# Shaping a minibinder against a sigma-70 region 2 protein

A glutamine on one of the target's helices offers hydrogen bonds right beside a patch of hydrophobic side chains. The target is a bacterial RNA polymerase sigma-70 region 2 domain-containing protein, and a 76-residue minibinder meets it mainly with its second and third helices. All structures and binding effects described here are computed, not measured.

Target: MDDIKTTLNLVARAKAGEDQALNLLLERYLNRILRIVRMKLGPKLRTKMESMDVVQEVMVRAVKGFENFDPKNEAAFLHWISKLVQNEIRDLADYHGAAKRDFKQETDNKKDSSIDSSLLSNIPANSEWKPSFQIRLKEDVLELEAAMDQLVEKQREVVIMRQYEGMSFKEIGQELGCSEDAARMQFARAMDKLTDLLIHE

Starting binder: SVDELLSGNYADVSNNSIDYILIGKKEVRKARQKYREAIKNGDSEEKIAKLKKEFEDAVKQLKELVEFFRKLWAKE

A model of the two together, with the target as the first chain:
């Protein structure tokens, strides 16, 4: 509850043109959004695009579009972000599908349109932000992504909604069109499978 | 250790259960590597036994952590 008031304050300040507020909003949610992006991209799209570029585009779109959305809590905000991620990935998948026949142009444009340095240059240099992303794409995180890739889509989505968006089982049931108890059982089943994949030696 | 992880706030533990499982998995991997290297290097039987116990303890702690989370997920 206090977390959502901080988020709403940062969004309002970012809409008013305060670049520091946008950077603080990114810093606040970066790790969770990055994990959501990587899990939703899947192995094929992870090799074709920078996950951080997707995160940045989603955050910019979120600030621009927040006026039309009034989240009741942090989970509702993060779920809305997760939908923006899904839409962005869908658009990128369509673009890469169409651009597959013109791979030369895709390569040049991607290199020339790298990370927006003005967005990143305003982020404070602290250990949680700058070194974690580049150094901590560790074997363990890659193993988590591979295990998540082995779940069926519905199971993967329920794990993301519960663990990374923080949704209640009632809210997950509403999103999935099922009861709260069915959502709880689907989550427990998904986590059991995920855990077995992670601890298999 | 699992005890150190569980001494924190339960809400934070539940929301980060995957992260805690990954930490426990890393500790098992480290302990297994130390044990296997000691055998390969021909270290003393006392050192090998100590490292074997540390490895077995790490595995037990990971299993206890997973079982704790399974109960937590079922109750939420």
């Amino acid at each position: 509850m206090d977390d959502i008031k901080t988020t709403l304050n940062l969004v309002a300040r970012a809409k008013a043109g305060e670049d520091q507020a946008l950077n603080l909003l990114l810093e606040r949610y970066l790790n969770r959004i990055l994990r959501i992006v990587r899990m939703k991209l899947g192995p094929k799209l992870r090799t074709k695009m920078e996950s951080m570029d997707v995160v940045q585009e989603v955050m910019v779109r979120a600030v621009k579009g927040f006026e039309n959305f009034d989240p009741k809590n942090e989970a509702a905000f993060l779920h809305w972000i997760s939908k923006l991620v899904q839409n962005e990935i869908r658009d990128l998948a369509d673009y890469h599908g169409a651009a597959k026949r013109d791979f030369k142009q895709e390569t040049d444009n991607k290199k020339d349109s790298s990370i927006d340095s003005s967005l990143l240059s305003n982020i404070p240099a602290n250990s949680e932000w700058k070194p974690s992303f580049q150094i901590r794409l560790k074997e363990d995180v890659l193993e988590l992504e591979a295990a998540m890739d082995q779940l069926v889509e519905k199971q993967r989505e329920v794990v993301i909604m519960r663990q990374y968006e923080g949704m209640s089982f009632k809210e997950i049931g509403q999103e999935l069109g099922c009861s709260e108890d069915a959502a709880r059982m689907q989550f427990a089943r998904a986590m059991d499978k995920l855990t077995d994949l992670l601890i298999h030696e | 250790s699992v005890d150190e992880l569980l001494s924190g706030n339960y809400a934070d533990v539940s929301n980060n259960s995957i992260d805690y499982i990954l930490i426990g998995k890393k500790e098992v991997r480290k302990a297994r590597q130390k044990y296997r290297e000691a055998i390969k290097n021909g270290d003393s039987e006392e050192k090998i036994a100590k490292l074997k116990k540390e490895f077995e303890d790490a595995v037990k702690q990971l299993k206890e952590l997973v079982e704790f989370f399974r109960k937590l997920w079922a109750k939420e």

That glutamine is Gln163. Residues numbered above 100 are the target's, and the rest are the binder's unless stated otherwise. Each candidate is compared with its parent, the best design so far.

## Proline in place of Tyr10, methionine in place of Lys26, phenylalanine in place of Lys30

Of these helix 2 residues, only Lys26 reaches the target, grazing Asp140. With the three swaps, predicted binding goes up, and this candidate becomes the parent.

Met26 lies against Phe133, Arg136 and Leu137, Phe30 rests on Arg136, and Pro10 has no steady partner. Added nonpolar contact probably helps, though no single swap can be credited.

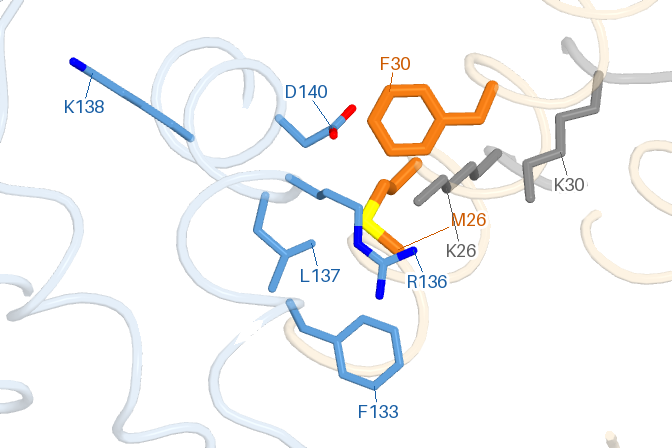
Methionine and phenylalanine in place of Lys26 and Lys30 near Phe133, Arg136 and Leu137, with old side chains gray, new ones orange and target residues blue. In every panel, a dashed line is a polar contact in that particular model; the description keeps to bonds found in a majority of the models.

## Serine in place of Asn16, arginine in place of Ile18, isoleucine in place of Glu76

Asn16 brushes Pro124 and Gln163, while Ile18 nestles among Leu144, Gln163, Tyr164, Met191 and Leu194. The terminal Glu76 pairs with Arg162. Due to these swaps, the modelled interaction is severely undermined.

No reliable bound arrangement emerges. Forcing a charge into Ile18's largely hydrophobic pocket is a plausible cause, but it is not tested alone.

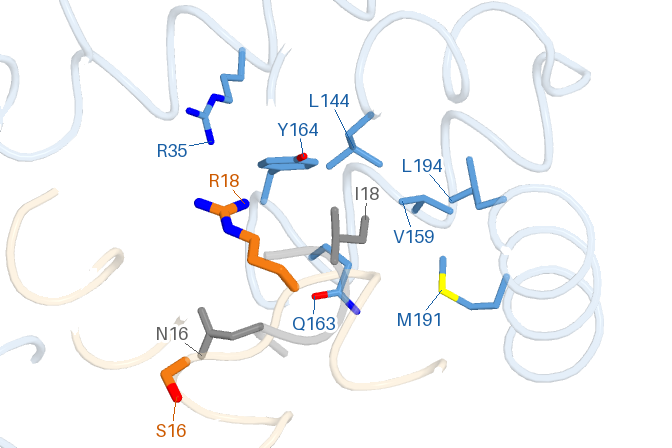
Arginine and serine in place of Ile18 and Asn16, with Leu144, Gln163, Tyr164 and Met191.

## Phenylalanine in place of Arg29

On helix 2, Arg29 forms salt bridges with Glu139 and Asp140 and a hydrogen bond to the Arg136 backbone. Per the model, binding after this swap moves sharply downward.

Phe29 leans on Arg136, and the binder shifts, losing contacts as far away as Gln163 and Ile199. A neutral ring apparently cannot replace a charged anchor on this acidic patch.

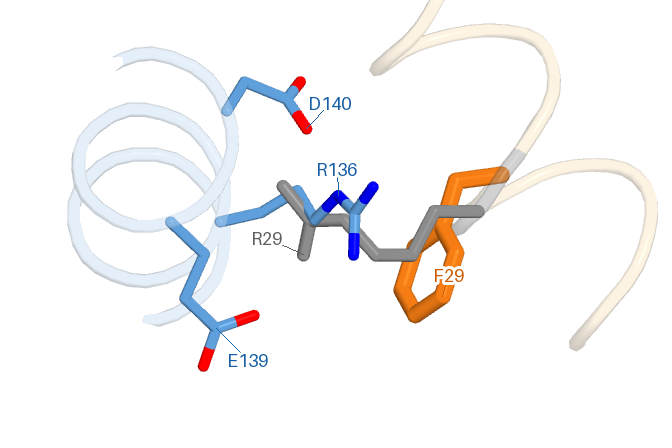
Phenylalanine in place of Arg29, with Arg136, Glu139 and Asp140.

## Phenylalanine in place of Trp73

Trp73, on helix 3, covers Phe187, Met191 and Thr195. What happens to predicted binding is that it goes down steeply.

Phe73 touches Phe187, Ala188 and Met191, but Ser14, Ser17 and Ile18 lose hydrogen bonds to Gln163. The larger ring may help seat the neighbouring helix too.

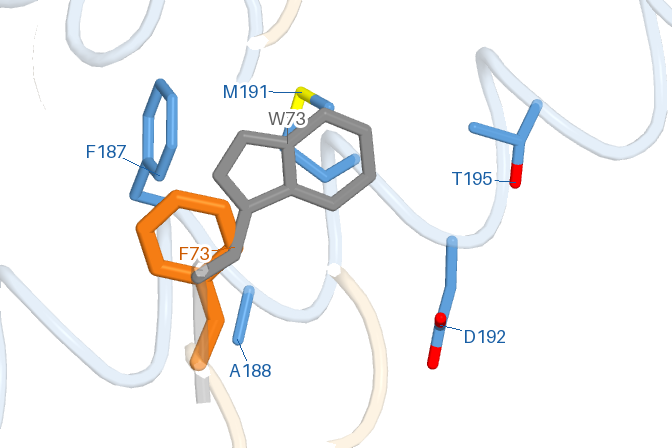
Phenylalanine in place of Trp73, with Phe187, Met191 and Thr195.

## Valine in place of Glu76

Besides pairing with Arg162, Glu76 touches Phe169 and bonds through its backbone to Arg184. Due to this swap, the computed interaction is reinforced, and Val76 is carried forward.

Valine makes only a backbone hydrogen bond to Arg162, so the contacts do not explain the gain.

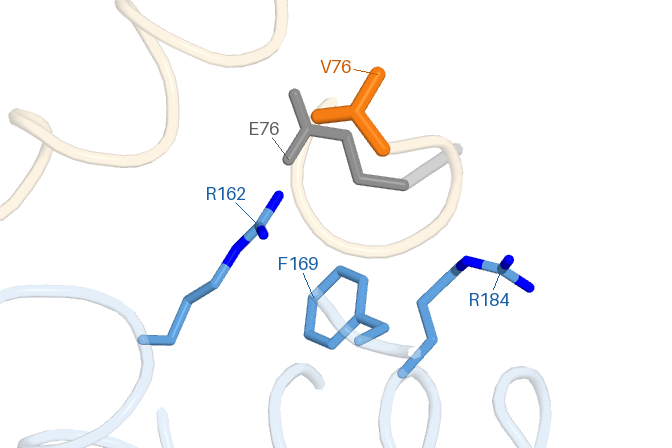
Valine in place of Glu76, with Arg162, Phe169 and Arg184.

## Valine in place of Ser14, glutamate in place of Ile23, glutamine in place of Met26

Along helix 2, Ser14's backbone bonds to Gln163, Ile23 meets Leu120, Trp129 and Phe133, and Met26 spans Phe133, Arg136 and Leu137. Relative to the parent, modelled binding moves far downward.

Val14 keeps the bond, Glu23 finds no lasting partner, and Gln26 retains only Arg136. Uncovering the hydrophobic patch may contribute, although the swaps cannot be separated.

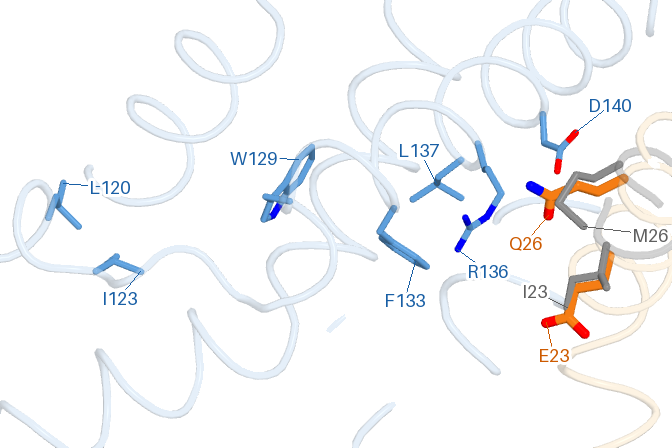
Glutamate and glutamine in place of Ile23 and Met26, with Trp129, Phe133 and Leu137.

## Leucine in place of Tyr20

Tyr20, on helix 2, rests against Ile123. With leucine, predicted binding drops a long way.

Leu20 makes no steady contact, and Ile18 loses its backbone bond to Gln163. Tyrosine's particular shape may steady this stretch.

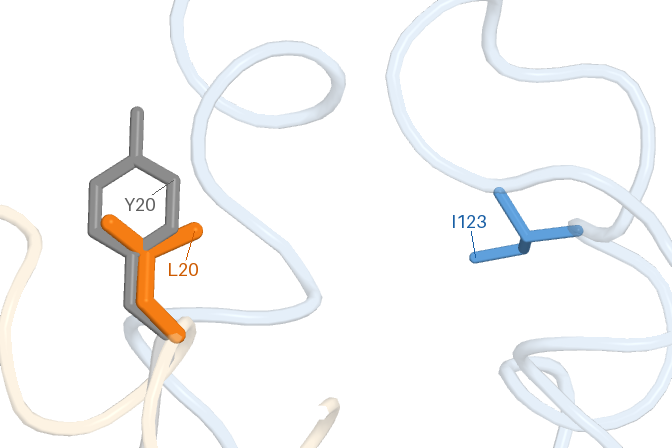
Leucine in place of Tyr20, with Ile123.

## Asparagine in place of Ile23

Ile23 sits against Leu120, Trp129 and Phe133. Under this swap, the modelled interaction is essentially undisturbed, and the parent stays.

Asn23 only skims Arg136, while Leu22 picks up Leu198 and Arg29 picks up Glu143. Either isoleucine's contacts matter little or these adjustments compensate.

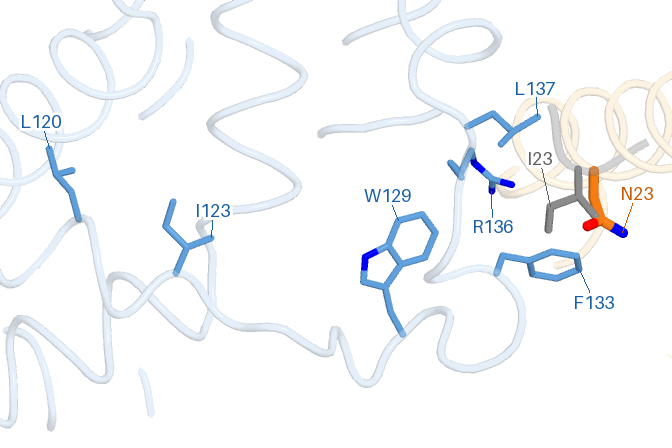
Asparagine in place of Ile23, with Leu120, Trp129, Phe133 and Arg136.

## Tryptophan in place of Ile23

A large ring now faces isoleucine's partners, Leu120, Trp129 and Phe133. Per the model, binding moves downward.

Trp23 keeps only Phe133, and Met26 loses Leu137. Since the smaller asparagine is tolerated, bulk that disturbs neighbours is the likelier problem.

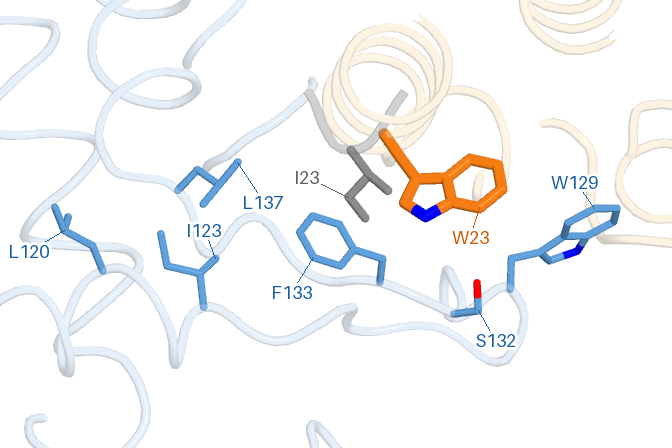
Tryptophan in place of Ile23, with Trp129, Phe133 and Leu137.

## Tryptophan in place of Tyr20 and Phe30, lysine in place of Ile23, histidine in place of Arg70

Tyr20 touches Ile123, Ile23 the Phe133 patch, and Phe30 Arg136. On helix 3, Arg70 bridges Asp192 and Asp196. With these swaps, computed binding goes down heavily.

Trp20 and Lys23 lack steady partners, and Trp30 merely grazes Phe133. His70 hydrogen-bonds to Asp192 and Thr195 but, being mostly neutral, forms no salt bridge. Several losses probably add up.

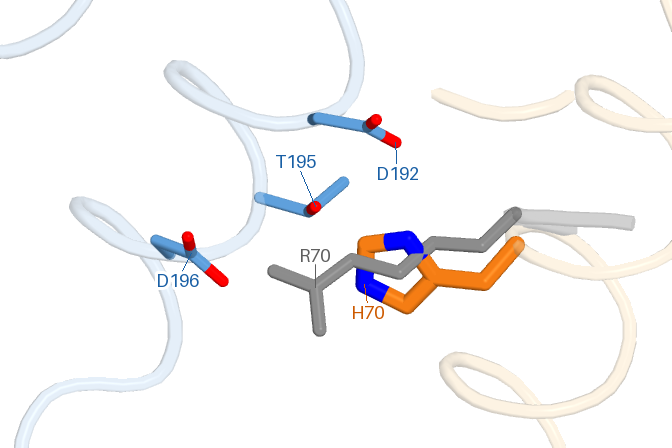
Histidine in place of Arg70, with Asp192, Thr195 and Asp196.

## Serine in place of Asn15, methionine in place of Asp19, leucine in place of Ile23, tyrosine in place of Arg29

Asn15 bonds to Arg162 and Gln163, Asp19 and Ile23 both touch Leu120, and Arg29 holds Glu139 and Asp140. Due to these swaps, the predicted interaction is badly undermined.

The binder cannot be placed with confidence. Losing Arg29 is a reasonable suspect, given the result with phenylalanine there.

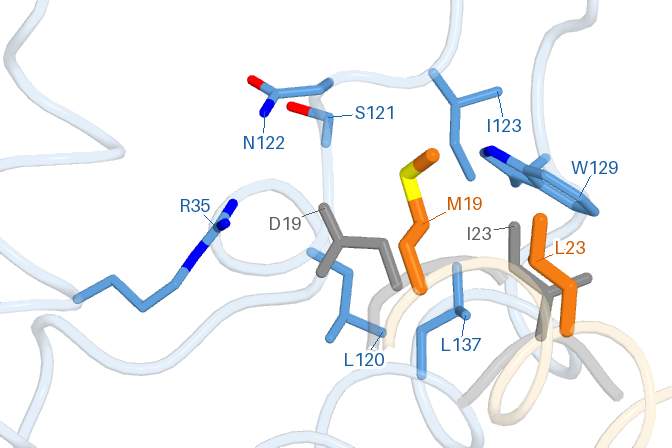
Leucine and methionine in place of Ile23 and Asp19, with Leu120, Ile123 and Trp129.

## Arginine in place of Leu22

From helix 2, Leu22 contacts Asp140, Val141 and Leu144. Modelled binding moves neither appreciably up nor down, so leucine stays.

Arg22 still touches Leu144 and pairs with Asp140, but approaches the target's Arg35. Attraction and repulsion may roughly cancel.

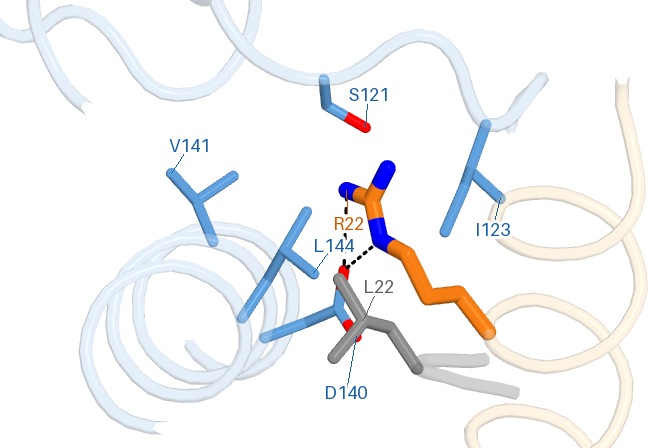
Arginine in place of Leu22, with Asp140, Val141 and Leu144.

## Tyrosine in place of Ser14, arginine in place of Lys25, glutamate in place of Val76

The Ser14 and Val76 backbones bond to Gln163 and Arg162 respectively. Lys25 pairs with Glu143 and lies along Leu198 and Ile199. With these swaps, predicted binding goes down.

Arg25 keeps lysine's partners and adds Asp140, Tyr14 loses Gln163, and Glu76 bonds to Arg184 instead. The changes at 14 and 76 may outweigh the added salt bridge.

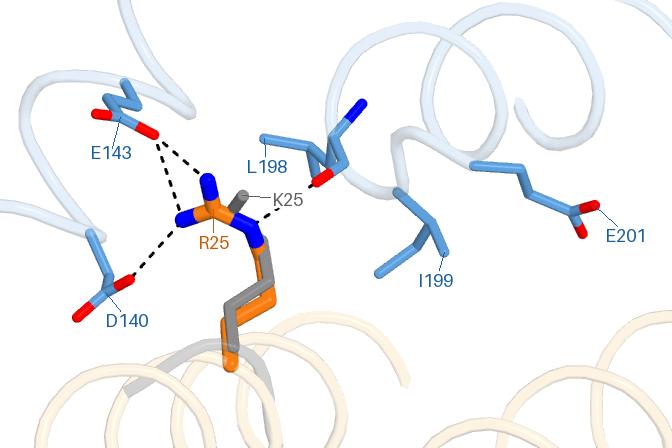
Arginine in place of Lys25, with Asp140, Glu143, Leu198 and Ile199.

## Alanine in place of Glu4 and Asn15, histidine in place of Asp19, proline in place of Ala74

Glu4, on helix 1, has no steady partner. Asn15 bonds to Arg162 and Gln163, Asp19 touches Leu120 and Ile123, and Ala74 brushes Arg184 and Ala188. The computed interaction is reinforced, and all four swaps are carried forward.

Pro74, late in helix 3, settles against Met185 and Ala188. Ala15 keeps the backbone bond to Gln163, while Ala4 and His19 make no lasting contact. Proline's nonpolar ring may help, but its share is unknown.

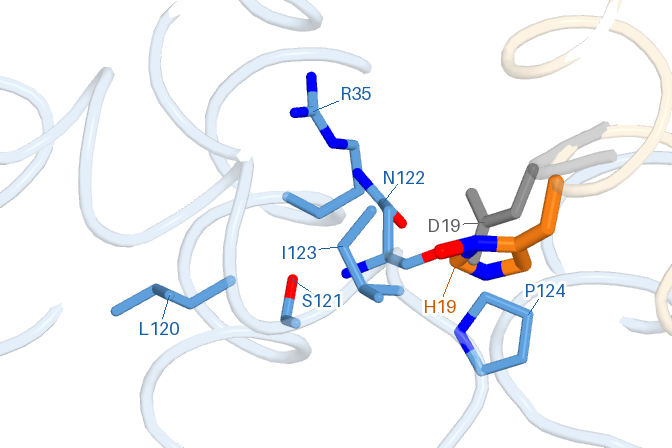
Histidine in place of Asp19, with the target's Arg35, Leu120 and Ile123.

## Aspartate in place of His19, alanine in place of Pro74, glutamate in place of Val76

His19 is unengaged, Pro74 meets Met185 and Ala188, and Val76 bonds to Arg162. Per the model, binding after these reversions moves steeply downward.

Asp19 pairs with the target's Arg35 and Glu76 with Arg162, while Ala74 loses touch. The salt bridges apparently cannot repay what is lost, consistent with valine's earlier advantage at 76.

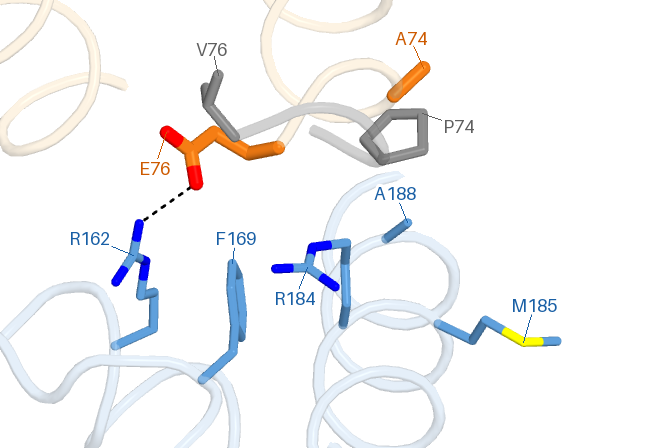
Glutamate and alanine in place of Val76 and Pro74, with Arg162, Met185 and Ala188.

## Arginine in place of Met26, glutamate in place of Phe30 and Gln33, glutamine in place of Lys75

Met26 covers Arg136 and Leu137, Phe30 rests on Arg136, Gln33 is free, and Lys75 skims Arg184. With these swaps, predicted binding falls.

Arg26 keeps Leu137 and pairs with Asp140, neither glutamate engages, and Gln75 still skims Arg184. Lost packing around Arg136 may be responsible.

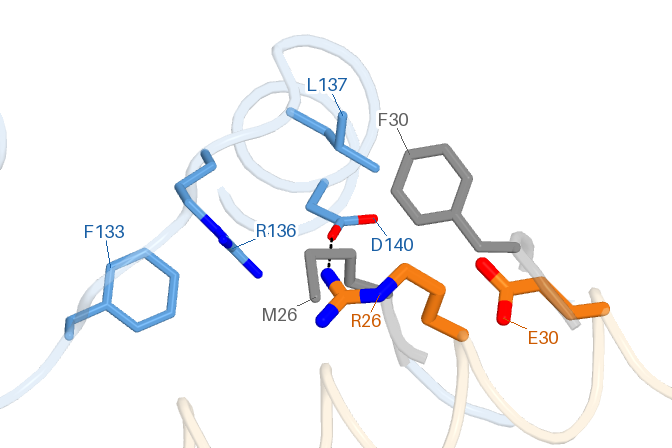
Arginine and glutamate in place of Met26 and Phe30, with Arg136, Leu137 and Asp140.

## What this target wants

The best design carries Ala4, Pro10, Ala15, His19, Met26, Phe30, Pro74 and Val76. It is predicted to bind far better than the starting binder, with a confidently modelled interface.

Final binder: SVDALLSGNPADVSANSIHYILIGKMEVRFARQKYREAIKNGDSEEKIAKLKKEFEDAVKQLKELVEFFRKLWPKV

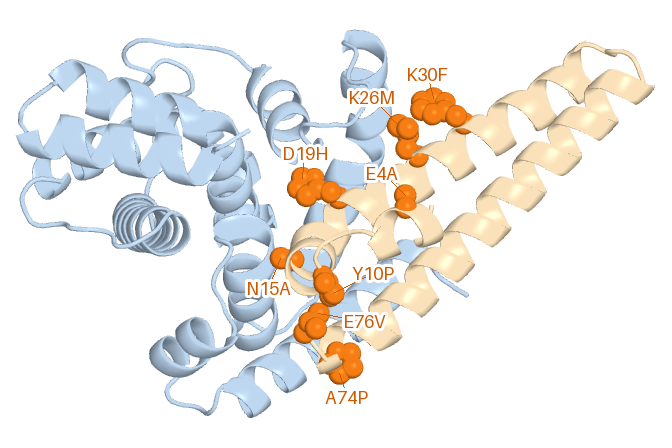
The final complex, with the target pale blue, the binder pale orange and side chains that differ from the start as orange spheres.

The predictions favor a hydrophobic centre, with Ile18 in the pocket by Leu144 and Tyr164 and a full-sized tryptophan at 73 over Phe187 and Met191. Beside it, small residues at 14, 15 and 17 hydrogen-bond to Gln163. Positive side chains meet the acidic flanks: Arg29 at Glu139 and Asp140, Lys25 at Glu143, and Arg70 at Asp192 and Asp196.

Single swaps support Tyr20, Arg29, Trp73 and Val76, whereas support for nonpolar Met26, Phe30 and Pro74 comes only from combined swaps. Position 22 tolerates arginine, and position 23 asparagine. The predictions argue against an aromatic at 29, a smaller ring at 73, great bulk at 23, glutamate at 76 and probably a charge at 18. An extra salt bridge is not, by itself, a reason to expect tighter binding.